The target is a tetratricopeptide repeat protein from Pseudomonadota.

Target sequence: MRFAFIFLALTSFQSFSQDFESTESDILFLKIQELEQEIAELRNELETQAYLLEKLLNELESIGEESEAELTEEIVDEDIFRFEGINDSQSIDEVYDSAINALENDDLENAKRLLDFFLINFPDAERIPLVLFWLGEISFINGDIDDSFIYFLELVSNHEDHWRAPQSHKRLGDIYLSKDDLDNAKAKYNFVLKNYPNNSVSSIVLQILENME

Starting binder sequence: MTERQVDQVRILASLLEERVGDDDDPGLRRFVFRVEDFLDQGDFGDDDADILERIYRILRAALRAR

Here is the predicted structure of the unmutated complex.
């Protein structure tokens, strides 16, 4: 059992008495308590939705169990070799779906290989913005920050109206922030607020800007 | 270990966002937003592993339903 519940009660009263000596530490503990309260609220909403989703999953699983098992088994064995010789429209969707399945299974290495293959072999496909988005995300997770920057920049430069563009602009800001380039990070975050004021990413970006010095 | 859990949850949340699409389910889109907001604001330690695992399982179940 975690002590977050006890800390929430204690930090409410004791943070005022400790402001002079450990304000930064007290502020951090209070922030953690607020996040855990937000998780508790999310947990309540999720319990209702999880109940409904489990009912739906059980119904769908009984219908599709046989085909899912066969599909995942076959794809894992031969994905790369099979696609290298294919150049029709059916193989475009199969490559992308295989990459998404790899992402679902936390197989970033194979996901990246399939998405790189997609980008090289189907550069005019409609899904290219999604491919760029995922290559940017995988590169960011792997710490390949320069590659991540290139993928997100290509998305926002060549596909500026795509629904992933706001999140990709935010990621460019995140990349500048990871390099301690605060001026360019703030410029990107302000670009998001100005150009996508109704997108949920702007709520996140506003919070990031308020926490920056 | 906990950074790995955060990355896994972020990937599944982004995958669910792609799969939900436009007009499909505002509740799931709000859930995805709250998960992403939580991940961006948190500094996660080992005592967060159970919460991250629960979120991961909910996201995975939702992805299989879609």
């Amino acid at each position: 059992m975690r002590f977050a519940f006890i800390f929430l009660a204690l930090t409410s009263f004791q943070s005022f008495s400790q402001d002079f000596e450990s304000t930064e530490s007290d502020i951090l503990f209070l922030k953690i308590q607020e996040l855990e309260q937000e998780i508790a609220e999310l947990r309540n909403e999720l319990e209702t939705q999880a109940y409904l989703l489990e009912k739906l999953l059980n119904e769908l699983e009984s219908i599709g169990e046989e085909s899912e098992a066969e599909l995942t088994e076959e794809i894992v064995d031969e994905d790369i070799f099979r696609f290298e010789g294919i150049n029709d429209s059916q193989s475009i969707d199969e490559v992308y779906d295989s990459a998404i399945n790899a992402l679902e299974n936390d197989d970033l290495e194979n996901a990246k290989r399939l998405l790189d293959f997609f980008l090289i072999n189907f550069p005019d496909a409609e899904r290219i913005p999604l491919v760029l988005f995922w290559l940017g995300e995988i590169s960011f997770i792997n710490g390949d920050i320069d590659d991540s920057f290139i993928y997100f920049l290509e998305l926002v430069s060549n596909h500026e109206d795509h629904w992933r563009a706001p999140q990709s602009h935010k990621r460019l800001g995140d990349i500048y922030l990871s390099k301690d380039d605060l001026d360019n990070a703030k410029a990107k975050y302000n670009f998001v607020l100005k150009n996508y004021p109704n997108n949920s990413v702007s709520s996140i970006v506003l919070q990031i800007l308020e926490n920056m010095e | 270990m906990t950074e790995r859990q955060v990355d896994q949850v972020r990937i599944l949340a982004s995958l669910l966002e792609e799969r939900v699409g436009d007009d499909d389910d505002p509740g799931l889109r709000r859930f995805v937003f709250r998960v992403e907001d939580f991940l961006d604001q948190g500094d996660f330690g080992d005592d967060d592993a159970d919460i991250l695992e629960r979120i991961y399982r909910i996201l995975r179940a939702a992805l299989r339903a879609r």

All structures here were modeled, so every effect on binding is a prediction rather than a measurement.

The first variant changed binder serine 14 to threonine and isoleucine 51 to arginine. The serine lay against the target's Trp134, with a backbone hydrogen bond to Arg164; the isoleucine grazed target Arg43. The variant was expected to be a weaker binder. Thr14 kept the serine's contacts and added target Phe133, but Arg51 found no steady partner. The binder shifted and lost contacts with target Leu42, Leu46 and Glu47, which may explain the decline.

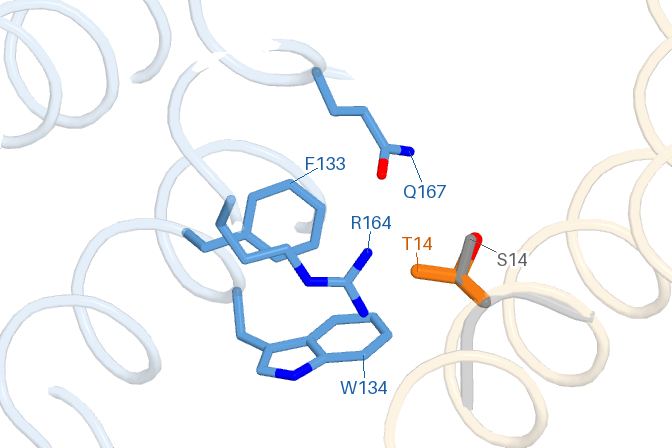
Serine 14 to threonine near target Phe133, Trp134 and Arg164, with the old side chain in gray, the new in orange and target residues in blue. These views use one predicted model apiece and draw its polar contacts as dashes; the text follows the consensus of the predictions, so the two can differ.

Glutamine 8 to alanine was paired with glutamate 17 to lysine. In the parent sequence, the glutamine hydrogen-bonded to target Asp106, while the glutamate touched target Trp163 and formed a salt bridge with Arg164. The pair was predicted to be severely damaging. No reliable pose emerged, plausibly because alanine lacks a hydrogen-bonding side chain and lysine would repel the arginine.

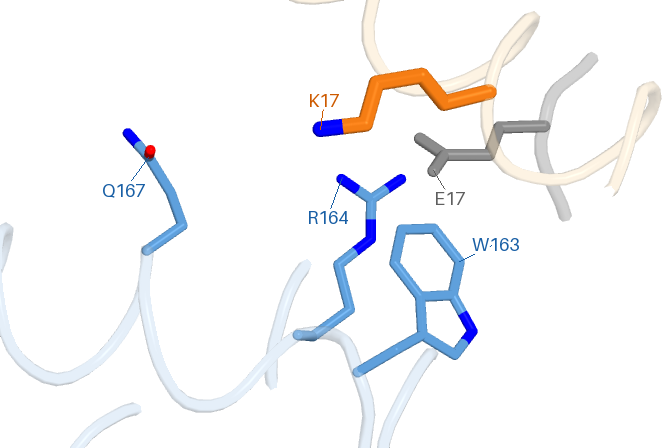
Glutamate 17 to lysine near target Trp163 and Arg164.

Next came phenylalanine 33 to leucine and phenylalanine 38 to tyrosine, in the binder's second helix. Phe33 rested on target Ser200, Ser203 and Ile204, whereas Phe38 had no regular partner. A weaker binder was expected. Tyr38 gained nothing and Leu33 only brushed Ser200, suggesting that this patch suits a broad aromatic ring.

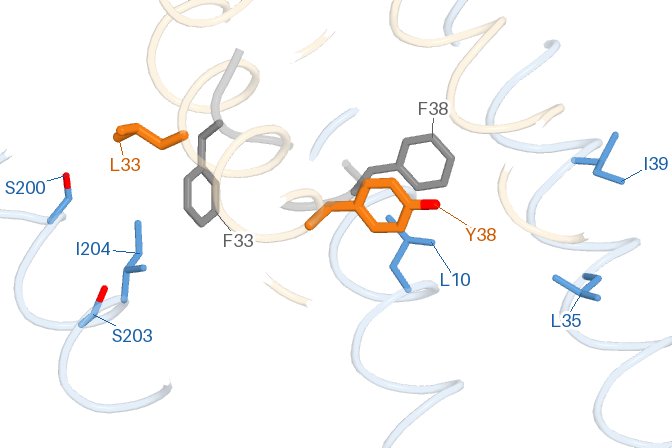
Phenylalanine 33 to leucine and phenylalanine 38 to tyrosine, with target Ser200, Ser203 and Ile204.

Another variant combined glutamate 18 to valine with phenylalanine 33 to serine. The glutamate hydrogen-bonded to target Tyr96 and Trp134 and lay against Leu130 and Trp163. These substitutions were predicted to be highly damaging, and the binder could not be placed with confidence. Losing both the carboxylate and the ring probably loosened two helices at once.

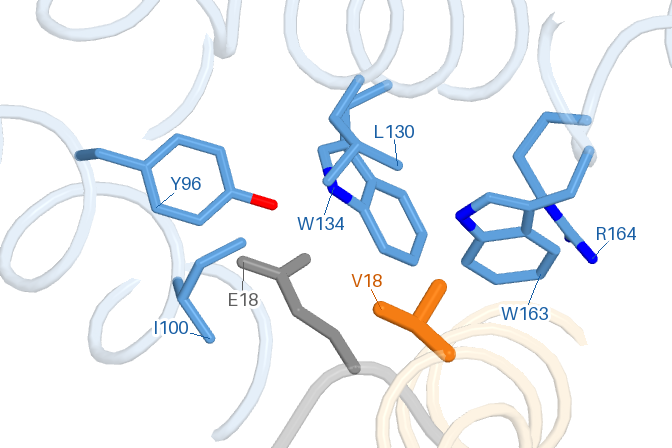
Glutamate 18 to valine near target Tyr96, Leu130, Trp134 and Trp163.

The same two contact sites then received glutamate 18 to phenylalanine and phenylalanine 33 to arginine. This variant was expected to be a far weaker binder, again with an uncertain pose. Phenylalanine cannot reproduce the glutamate's hydrogen bonds, and arginine may fit poorly on the uncharged patch around target Ile204.

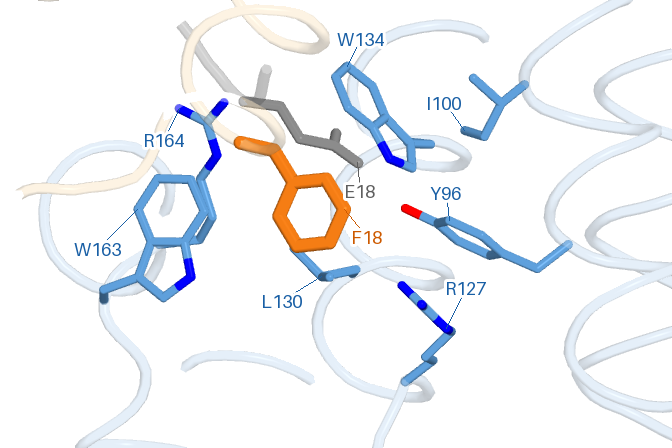
Glutamate 18 to phenylalanine near target Tyr96, Trp134 and Trp163.

Leucine 15 to methionine was tried with phenylalanine 38 to leucine. Of the original residues, only Leu15 steadily touched the target, at Ile100, Leu103, Glu104 and Trp134. The combination was predicted to be very damaging, with no dependable pose. Flexible methionine may pack less well here, or losing Phe38 may have disturbed the binder's fold.

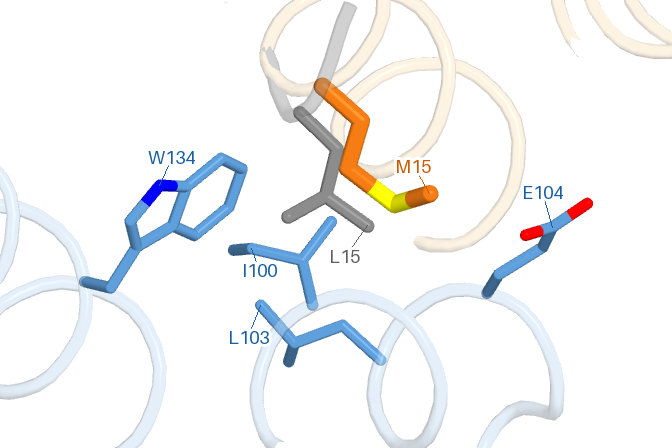
Leucine 15 to methionine near target Ile100, Leu103, Glu104 and Trp134.

Serine 14 to asparagine, glutamate 18 to alanine and alanine 65 to glutamate followed. The first two positions met target Trp134, and the third skimmed target Leu57. A much weaker binder was expected, and its placement was unresolved. Removing the glutamate's hydrogen bonds was a plausible cause, though not an isolated one.

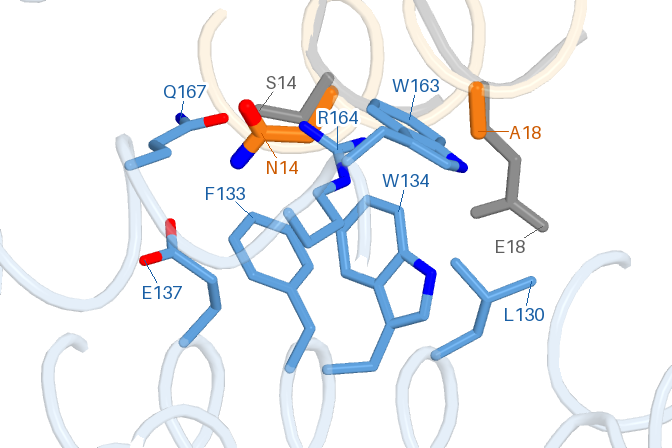
Serine 14 to asparagine and glutamate 18 to alanine near target Trp134, Trp163 and Arg164.

Leucine 15 to isoleucine altered the residue nestled against target Ile100, Leu103, Glu104 and Trp134, while isoleucine 51 to glutamine altered the one grazing Arg43. Together they were predicted to be advantageous, and this variant became the parent sequence. Ile15 kept the same neighbors, Gln51 had no lasting contact, and the shifted binder lost packing on target Leu42, Leu46 and Leu108. Isoleucine's branching may fit better, but the contacts alone did not explain the gain.

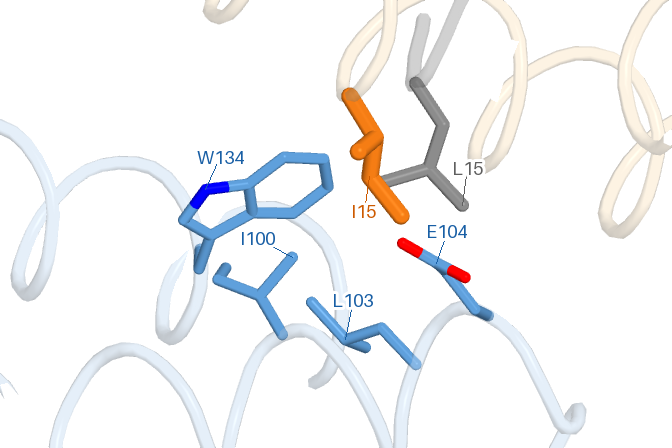
Leucine 15 to isoleucine near target Ile100, Leu103, Glu104 and Trp134.

The next variant carried glutamate 17 to aspartate, glycine 21 to tyrosine and arginine 60 to glutamine. Glu17 engaged target Trp163, Arg164 and Gln167, Gly21 had no steady contact, and Arg60 hydrogen-bonded to the backbone of target Glu104. The set was predicted to be tolerated, with little change, and was not kept. Asp17 retained only the Arg164 salt bridge and Gln60 lost the hydrogen bond, but Tyr21 settled on Trp163, perhaps compensating.

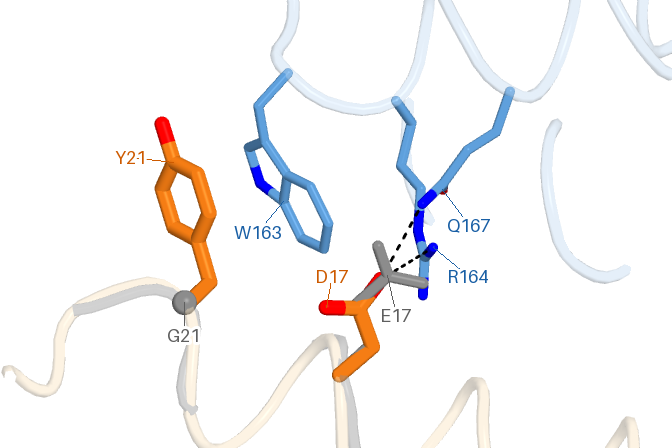
Glutamate 17 to aspartate and glycine 21 to tyrosine near target Trp163 and Arg164.

Glutamate 18 to aspartate was combined with leucine 63 to tyrosine. In this parent, Glu18 supplemented its hydrogen bonds with a salt bridge to target Arg127, and Leu63 leaned on target Glu104. The variant was expected to be a far weaker binder and had no trustworthy pose. Aspartate may have been too short, and tyrosine too bulky.

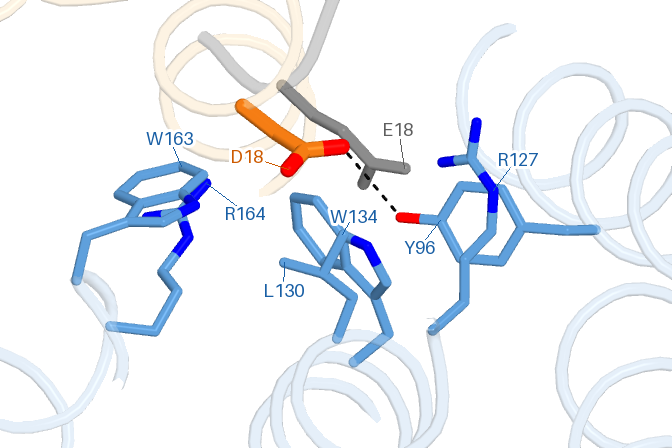
Glutamate 18 to aspartate near target Tyr96, Arg127 and Trp134.

Glutamate 18 to aspartate was then paired with aspartate 7 to asparagine, at a position touching target Ile141. This pairing was predicted to be damaging. Asn7 kept its contact, while Asp18 still touched target Leu130 and Trp163 but lost the bonds to Tyr96, Trp134 and Arg127. Charge was apparently insufficient without glutamate's extra methylene.

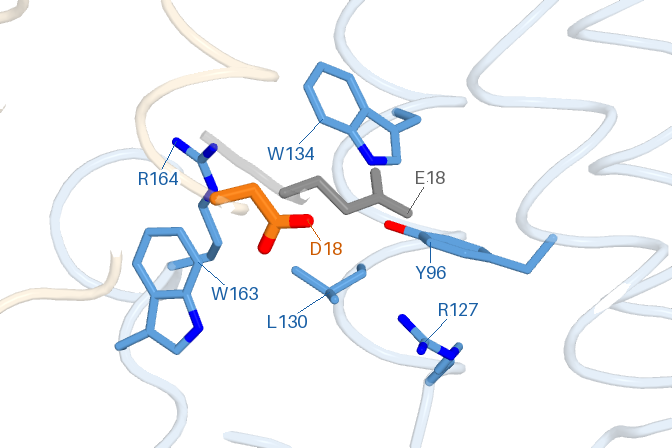
Glutamate 18 to aspartate amid target Tyr96, Arg127, Leu130, Trp134 and Trp163.

Serine 14 to tryptophan and glutamate 18 to methionine, both at positions contacting target Trp134, accompanied arginine 64 to glutamine, where there was no persistent contact. The result was expected to be a much weaker binder, and no convincing pose was found. Tryptophan may have crowded the site, while methionine offered length without a carboxylate.

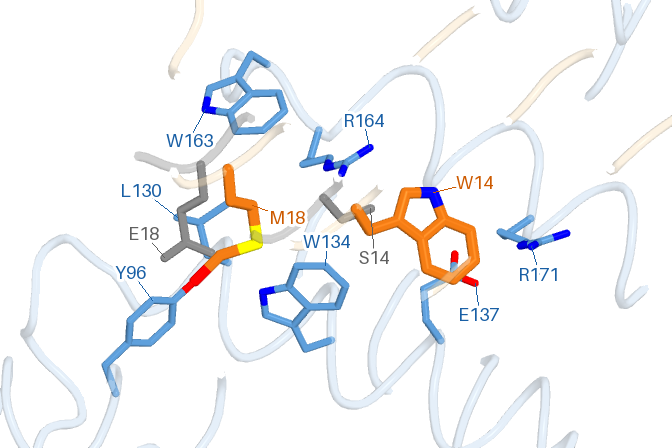
Glutamate 18 to methionine and serine 14 to tryptophan near target Tyr96, Trp134 and Arg164.

Glutamate 36 to phenylalanine and leucine 63 to isoleucine replaced residues that brushed target Ile204 and packed against target Glu104, respectively. The variant was expected to be a stronger binder and became the parent sequence. Phe36 only lightly touched target Gln167 and Ile204, and Ile63 stayed on Glu104. The shifted pose let binder Arg60 hydrogen-bond to target Asn105, a possible benefit, although it also brought binder Arg10 near the like-charged target Lys170.

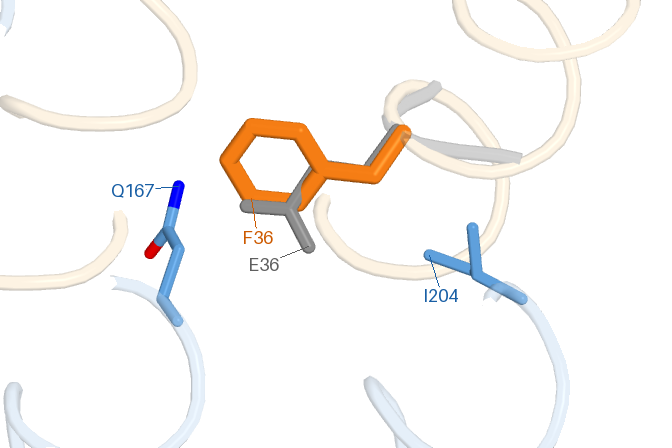
Glutamate 36 to phenylalanine near target Gln167 and Ile204.

Arginine 34 to methionine, valine 35 to tyrosine and phenylalanine 38 to methionine changed second-helix residues that had no steady target contact in this parent. They were predicted to be severely damaging. The replacements also lacked partners, and the binder moved: its Arg60 lost the backbone bond to target Glu104, while its Arg64 gained a salt bridge there. This exchange hardly explained so large a decline; disturbed packing within the binder might.

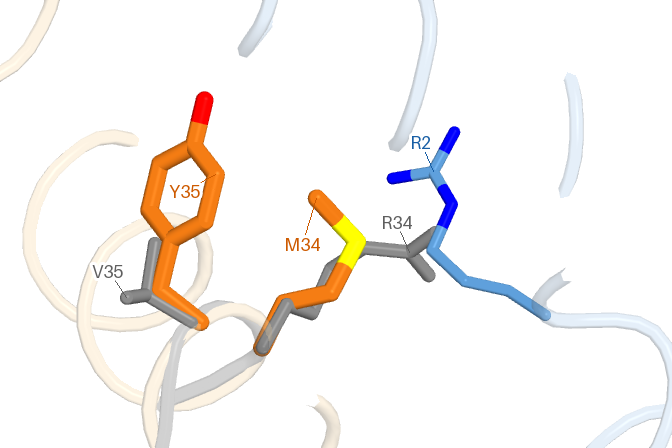
Arginine 34 to methionine and valine 35 to tyrosine, with target Arg2.

Glutamine 8 to arginine was combined with glycine 21 to tyrosine and glutamine 41 to valine. Gln8 hydrogen-bonded to target Asp106; the other two had no stable contact in this parent. The trio was predicted to be advantageous and was retained. Arg8 formed a salt bridge with Asp106, Tyr21 lay on target Trp163, and Val41 met target Gln207, which also gained a hydrogen bond from binder Asp37. Charge pairing and added packing probably helped, though their shares could not be separated.

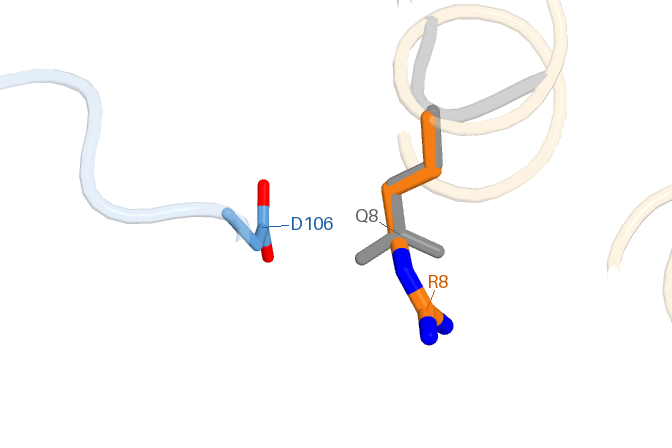
Glutamine 8 to arginine beside target Asp106.

That variant was the best overall, with a confidently modeled interface, and was expected to be a far stronger binder than the starting design. It carried Arg8, Ile15, Tyr21, Phe36, Val41, Gln51 and Ile63.

Final binder sequence: MTERQVDRVRILASILEERVYDDDDPGLRRFVFRVFDFLDVGDFGDDDADQLERIYRILRAAIRAR

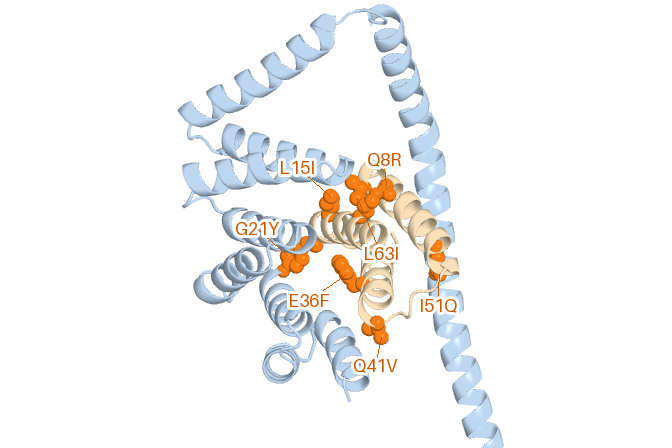
The final complex, with the target pale blue, the binder pale orange and side chains differing from the start as orange spheres.

The predictions favor a first helix that offers a small residue at 14 beside target Trp134, branched hydrophobic residues at 11 and 15 against target Leu103, and an acid at 17 for target Arg164. Glutamate 18 appears especially important for reaching target Tyr96 and Trp134, since every variant replacing it fared worse, although each carried other substitutions. Arginine 8 complements target Asp106, and an aromatic residue at 21 covers target Trp163.

On the other helices, the models favor phenylalanine 33 against target Ser200, Ser203 and Ile204, aspartate 37 and valine 41 at target Gln207, aspartate 40 opposite target Lys170, and arginine 60 and isoleucine 63 at target Glu104. They argue against shortening or neutralizing residue 18, reversing the charge at 17, removing the ring at 33, or assuming that positions without target contacts, such as 34, 35 and 38, can be changed freely.